Designing a minibinder against a Pseudoalteromonadaceae Lcl C-terminal domain protein

The binder covers a surface made of the target's N-terminal stretch, several loops and a neighboring strand, where greasy side chains mix with acidic ones and exposed backbone. The target is an Lcl C-terminal domain-containing protein from Pseudoalteromonadaceae, and the binder is a helical protein of 83 residues. All structures and outcomes here are computed predictions, untested by experiment.

Target sequence: MKTRILFSLAVFSASFQLAAAQTCYDGADTTTPTTRFTLNDDGTVLDTETGLMWQRCSYGQVYDSDTETCAGSTPSLNWQEALRGAENDTTADYDDWQVPNIKELASILEHSCTEPSINEEVFLGTKLQNYWTNTSGVSTMSSAWVYQFDSGLNSLHAKTSDVYLRLVRYEN

Starting binder: SEEALEALKAFKKFAEKYEISDEDIDEAIKILKSADSDEELQKKAKYAAVLLMRKYVVGGNSDLSRLEVAYMIYAIYKEYYAN

Here is the predicted structure of the unmutated complex.
Amino acid sequence: MKTRILFSLAVFSASFQLAAAQTCYDGADTTTPTTRFTLNDDGTVLDTETGLMWQRCSYGQVYDSDTETCAGSTPSLNWQEALRGAENDTTADYDDWQVPNIKELASILEHSCTEPSINEEVFLGTKLQNYWTNTSGVSTMSSAWVYQFDSGLNSLHAKTSDVYLRLVRYEN
Amino acid sequence: SEEALEALKAFKKFAEKYEISDEDIDEAIKILKSADSDEELQKKAKYAAVLLMRKYVVGGNSDLSRLEVAYMIYAIYKEYYAN
């Protein structure tokens, strides 16, 4: 019966295609209100609750302060490429960008919303897809944890997978 | 309907596998009661599914996708809870 149900559900779940706009539930408290963040005009944002500084754009894009948008495309990367991307990134003349760990990435989830599960005023153009963490699986060292920002769900993905990236740093 | 009954059976199996409490199921269903249209009902079913899965399906090893769970909640609500 699972095969019949999966076939029927897959057909009907395809009709639930992603909406054009973020969906937020009015009955839930906002977990990442914009007032928690200090938005800088150099494409960085300080999270005043955690002390972490994030890039507002996904990796590979360039922040445009005149339009408050992210220009260019964002690549999906394997895990090694993501680590190297962080090492080489010099956004806002910082050289200490890192791939977030699982707890750091979880801290910017907006739990009251889906599609995406993130504050879109702060974090621009977030893909409705997986984003890397630098946290390896304990019993599966060939995998690392990701958060999928369409839903805020986490999972383990093979380090050879192509996944999106948002960079973080500690403000000195 | 037969489709709603199949959705109910599949949802019960899912809820048993992850030991989802009756209280959390009731809270998820309550989210749908505020919908004024079928489009809004579908959006609320998607949120209800994610609410349950964030709490109970940690680590991403579910046989069912969030949209499949959402459809099950939607179908069950329409058949057994909507007037």

Each step mutates the parent, meaning the best design so far, and is compared with it. Mutations always refer to the binder.

What does R66Y do in helix 4? The design ranks far better and becomes the parent. Binder R66 forms salt bridges with target E115 and D150. The tyrosine gives these up, but hydrogen-bonds to E115 and lies against E115, D150 and S151. This acidic patch seems to prefer a broad ring with a polar tip to a flexible positive charge.

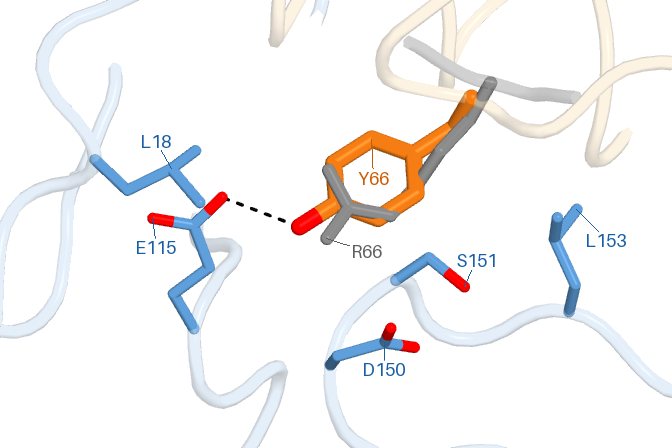
R66Y near target E115, D150 and S151, with the old side chain gray, the new one orange and target residues blue. Here and below, any dashes link polar atoms that lie close in one sampled model; the text goes by what most predictions agree on, which may be fewer bonds.

How does E68Q+Y71E, also in helix 4, fare? It ranks about the same, and the parent stays. Binder position 68 lets go of target S13. E71 loses the tyrosine's contact with target L9, but still meets F12 and F16 and hydrogen-bonds to the S13 backbone, which may offset the missing ring.

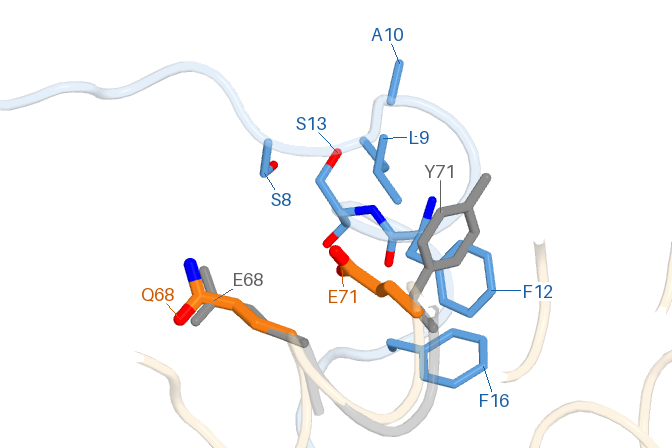
Y71E and E68Q near target L9, F12, S13 and F16.

What comes of Y47A+V57I+E68R? The combination ranks worse and is dropped. In helix 3, A47 keeps target Y25 but no longer reaches S112. The loop residue I57 only grazes target L153 and N154, while R68 adds contact with target F12. Losing the large ring at 47 is a plausible cost, though these mutations cannot be separated.

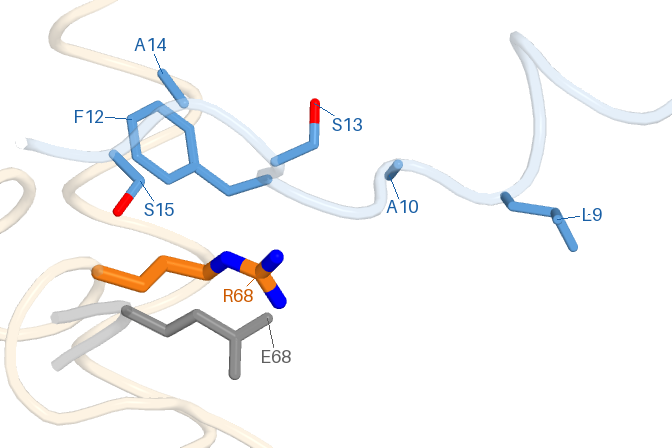
E68R near target F12, S13 and A14.

And M53F, in helix 3? This step ranks worse. Both side chains rest against target L153, so the ring finds no new partner. Binder Y66 trades its hydrogen bond with target E115 for one with D150, and binder Y47 gains one to the H111 backbone. A flexible methionine may simply fit here more easily.

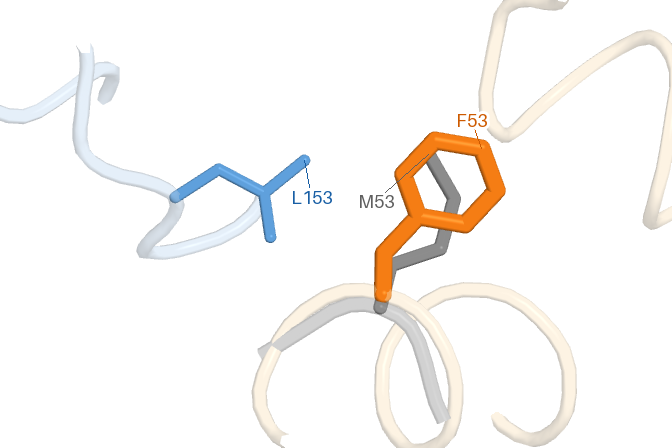
M53F beside target L153.

Where does A10K+V50A lead? It ranks better, and both mutations are carried forward. Position 10, in helix 1, only brushes the target before and after. In helix 3, A50 has much less contact with target T114 and S151 than valine does, while binder Y66 gains a hydrogen bond to T114. The smaller residue may make room for Y66, but neither mutation is tested alone.

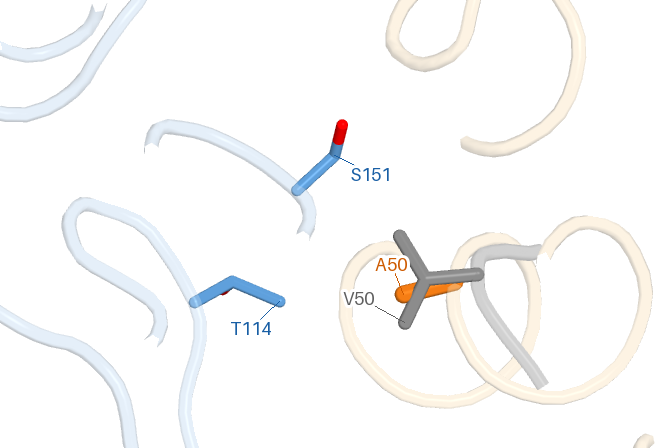
V50A beside target T114 and S151.

What happens with A50V+M53F+A70G? The result ranks far worse than the parent. V50 again presses against target T114 and S151, and binder Y66 loses T114. F53 stays on target L153, while G70, in helix 4, mostly withdraws from target F16. Undoing part of the last gain and repeating an unfavorable mutation could explain the drop, leaving the glycine's role unclear.

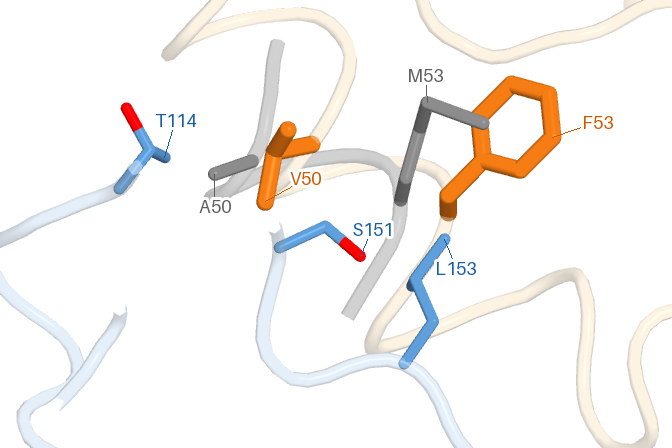
A50V and M53F near target T114, S151 and L153.

How about Y47M+Y74I? This pair ranks far worse, and the binder shifts on the target. M47 keeps target Y25 and S112 and adds C113 and T114. In helix 4, however, I74 lacks the tyrosine's contact with target F16, and binder Q42 and K46 lose F16 too. The damage may come from loosening this cluster, although both rings go at once.

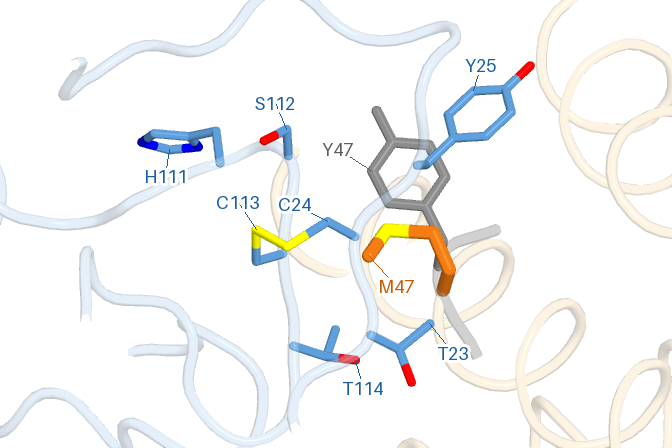
Y47M near target Y25, S112, C113 and T114.

What is the effect of K46R+E68I? The design ranks worse. In helix 3, R46 preserves the lysine's salt bridge to target E115 and its contact with F16, but hydrogen-bonds to the backbone of F16 instead of Q17. I68 loses a faint contact with target S15. These small differences do not clearly explain the result.

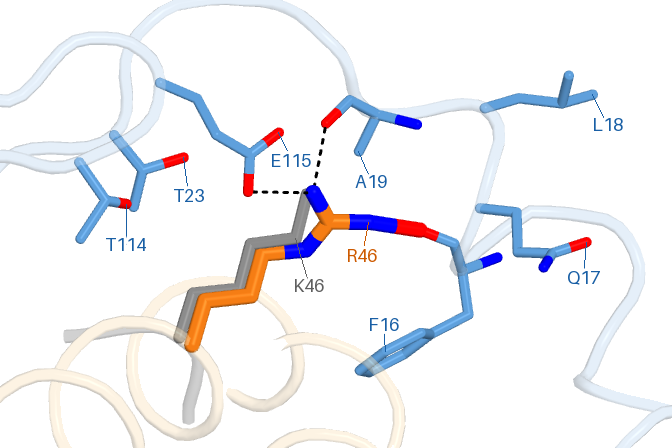
K46R near target F16, Q17 and E115.

Does E6N, in helix 1, matter? The ranking is about level, so the parent is retained. Binder E6 only skims target V11, and asparagine has no lasting contact, suggesting that little depends on this position.

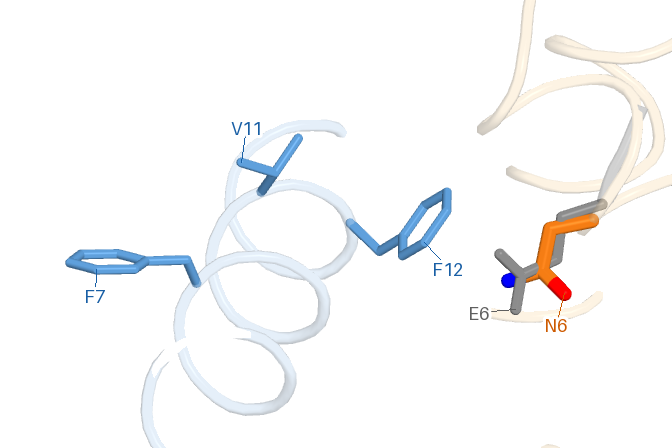
E6N near target V11 and F12.

What does Y71D do on its own? It ranks worse, and the binder moves. In this parent Y71 lies along target A14, S15 and F16, and aspartate holds none of them. Binder Q42 and K46 also lose F16, and K46 its bond to the Q17 backbone. Since glutamate was tolerated in an earlier parent, short reach is a likelier problem than charge alone.

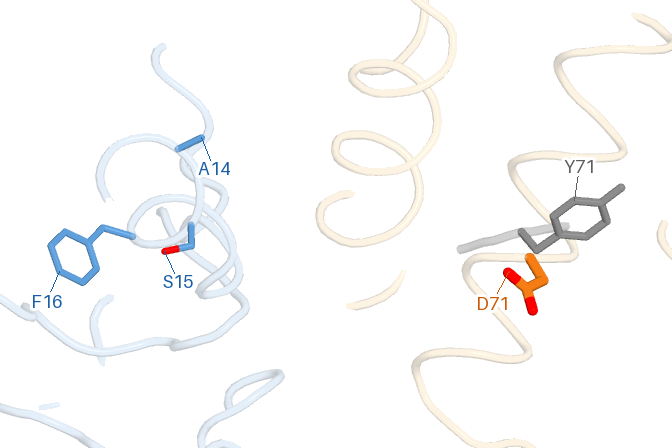
Y71D beside target A14, S15 and F16.

How does Y47W+M53P turn out? It ranks far worse, and the binder can no longer be placed reliably. The parent uses these positions to contact target Y25, S112 and L153. Proline probably disrupts helix 3, since it cannot donate a backbone hydrogen bond, but the bulkier tryptophan could also contribute.

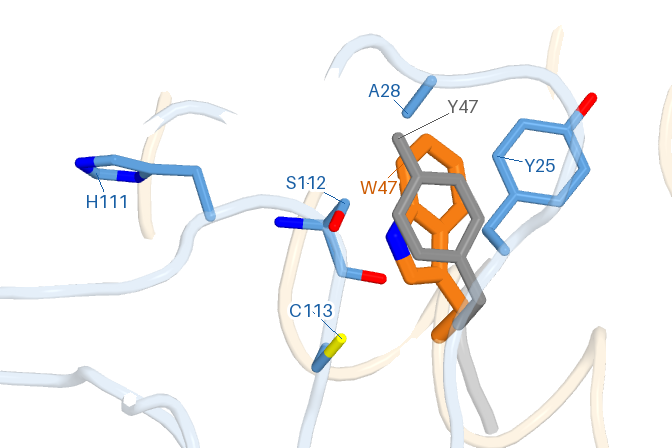
Y47W near target Y25, H111 and S112.

What about K43T+Y71D? This also ranks worse. In helix 3, threonine keeps the lysine's contact with target T23. D71 again leaves target A14, S15 and F16, and binder Q42 and K46 lose the same contacts as with Y71D alone. The aspartate is probably enough to explain the outcome.

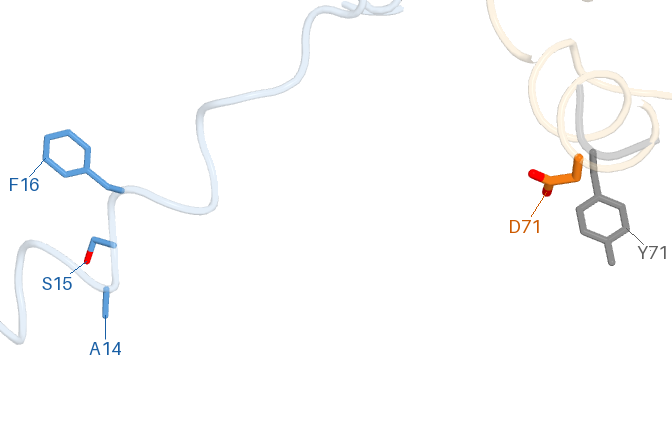
Y71D near target A14, S15 and F16.

What follows from Y74V? The mutant ranks worse than the parent. Valine fails to reach target F16, binder Q42 and K46 come away from it, and the bond from K46 to the Q17 backbone disappears. Isoleucine at 74 came with the same losses, so the long aromatic side chain appears to hold F16 in place for its neighbors.

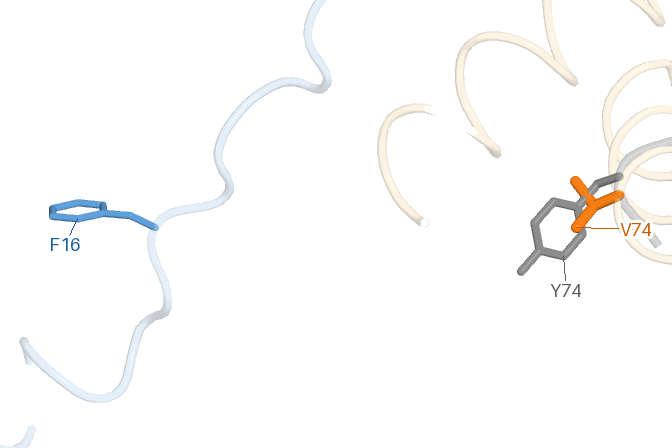
Y74V beside target F16.

How do the helix 4 mutations Y66L+A70R fare together? They rank far worse, with no dependable binding position predicted. Leucine cannot make the hydrogen bonds that binder Y66 forms with target T114 and E115. Arginine puts a long, charged chain where A70 sits against target F16. Either could be responsible.

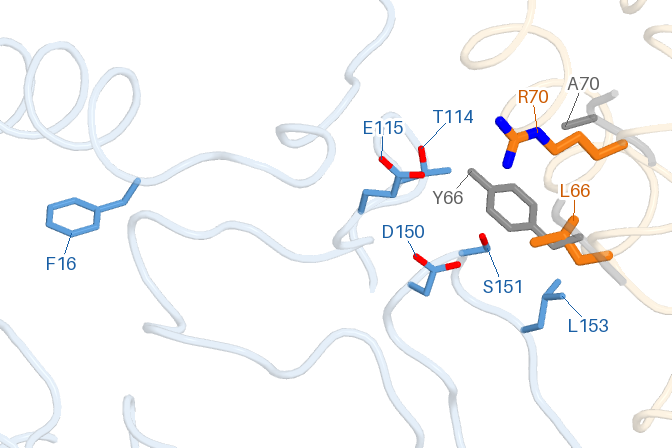
Y66L and A70R near target F16, T114, E115 and S151.

And E68D+Y71F? The ranking hardly moves, and the parent stands. D68 gives up a marginal contact with target S15. F71 meets target F12 in place of A14 and S15, and still covers F16. The tyrosine hydroxyl at 71 therefore looks dispensable.

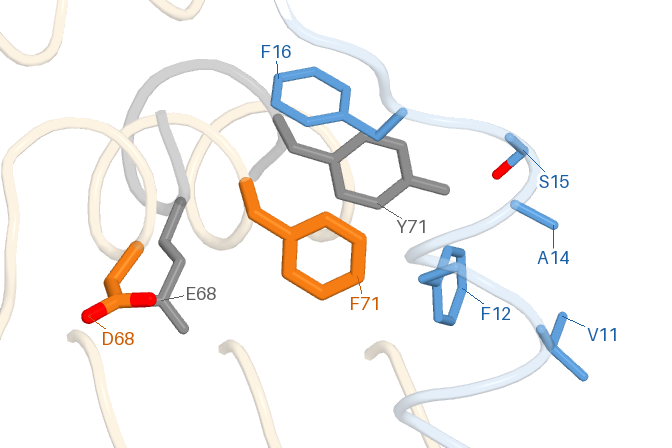
Y71F and E68D near target F12, S15 and F16.

What does K44L+L51Q+A70G bring? It ranks better, and all three mutations enter the parent. In helix 3, L44 settles against target Y25, which lysine only grazes, while position 51 stays off the target. G70 eases away from target F16. Binder Y47 gains contact with target C113 and a hydrogen bond to the H111 backbone, and A50 meets S151, although Y66 loses T114. Leucine against an aromatic ring is an appealing explanation, but the credit belongs to the set.

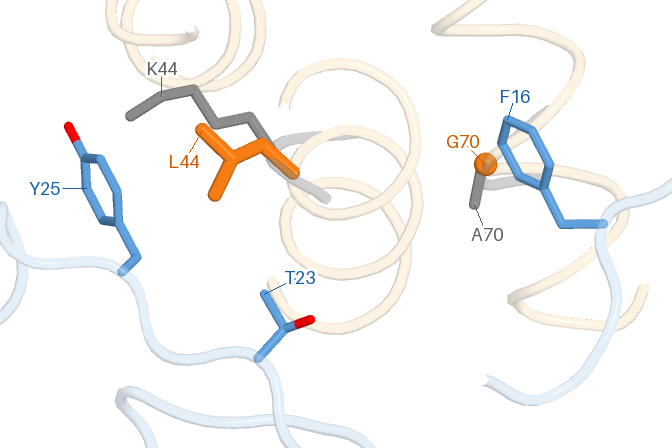
K44L and A70G near target F16, T23 and Y25.

Does I25L, in helix 2, change anything? It ranks about the same and is not kept. Neither side chain has a stable contact with the target, and the two are similar in size and greasiness.

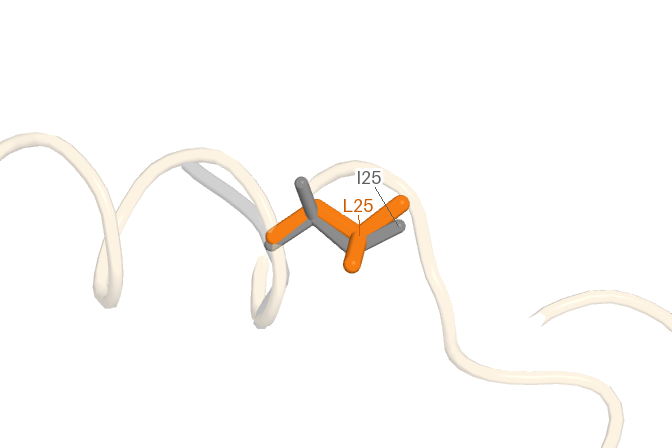
I25L, with no target residue close enough to be drawn.

What is the result of E3D+A45K? The pair ranks worse. Position 3, in helix 1, is clear of the target either way. In helix 3, A45 lightly touches target F16 and lysine does not, while binder Q42 and K46 lose F16 and K46 loses the Q17 backbone. The larger, charged residue at 45 is the likelier cause, though it is not tested separately.

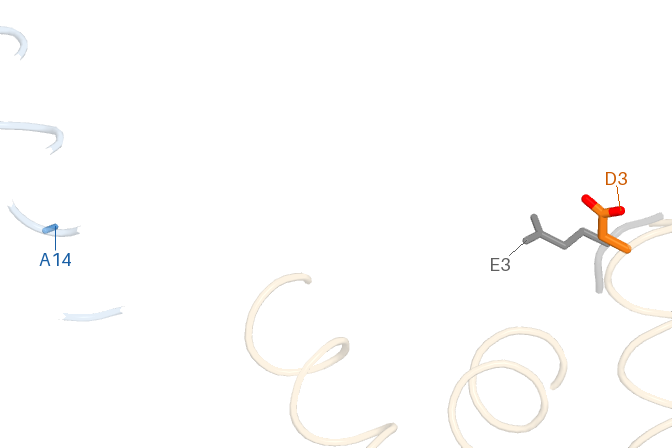
E3D near target A14.

The best design overall carries A10K+K44L+V50A+L51Q+R66Y+A70G. It ranks far better than the start, and its interface is predicted with confidence.

Final binder: SEEALEALKKFKKFAEKYEISDEDIDEAIKILKSADSDEELQKLAKYAAAQLMRKYVVGGNSDLSYLEVGYMIYAIYKEYYAN

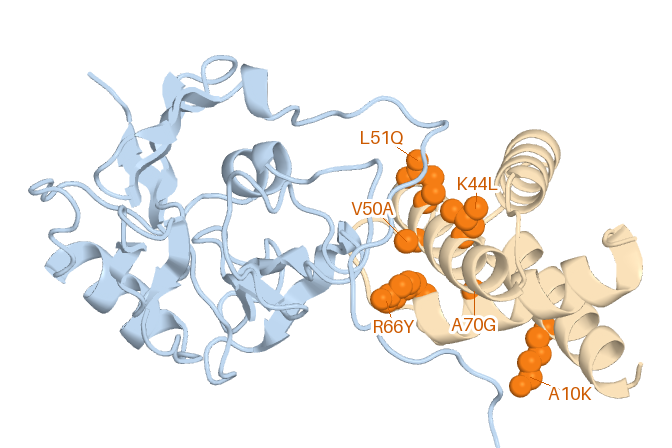
The whole final complex, with the target pale blue, the binder pale orange and side chains that differ from the start shown as orange spheres.

So what does this target want from a binder? The predictions most clearly favor tyrosine over arginine at binder position 66, against target E115, D150 and S151. They also favor enclosing target F16 with binder Q42, K46, L67, Y71 and Y74. Position 74 does best with its tyrosine, while 71 tolerates phenylalanine or, in an earlier parent, glutamate. K46 links this cluster to target E115.

Along helix 3, the favored design sets L44 and Y47 against target Y25, a small alanine at 50 and methionine at 53 against target L153, though only the methionine's advantage is isolated. Binder R54 hydrogen-bonds to target S117 and the backbones of H111, C113 and S151, and binder G59 to N154, but neither is varied.

The predictions argue against aspartate at 71, short branched residues at 74 and phenylalanine at 53. Replacing Y47, or adding proline at 53, lysine at 45 or arginine at 70, also looks unfavorable, though only tested in combinations. The most frequent warning sign is a loosened hold on target F16.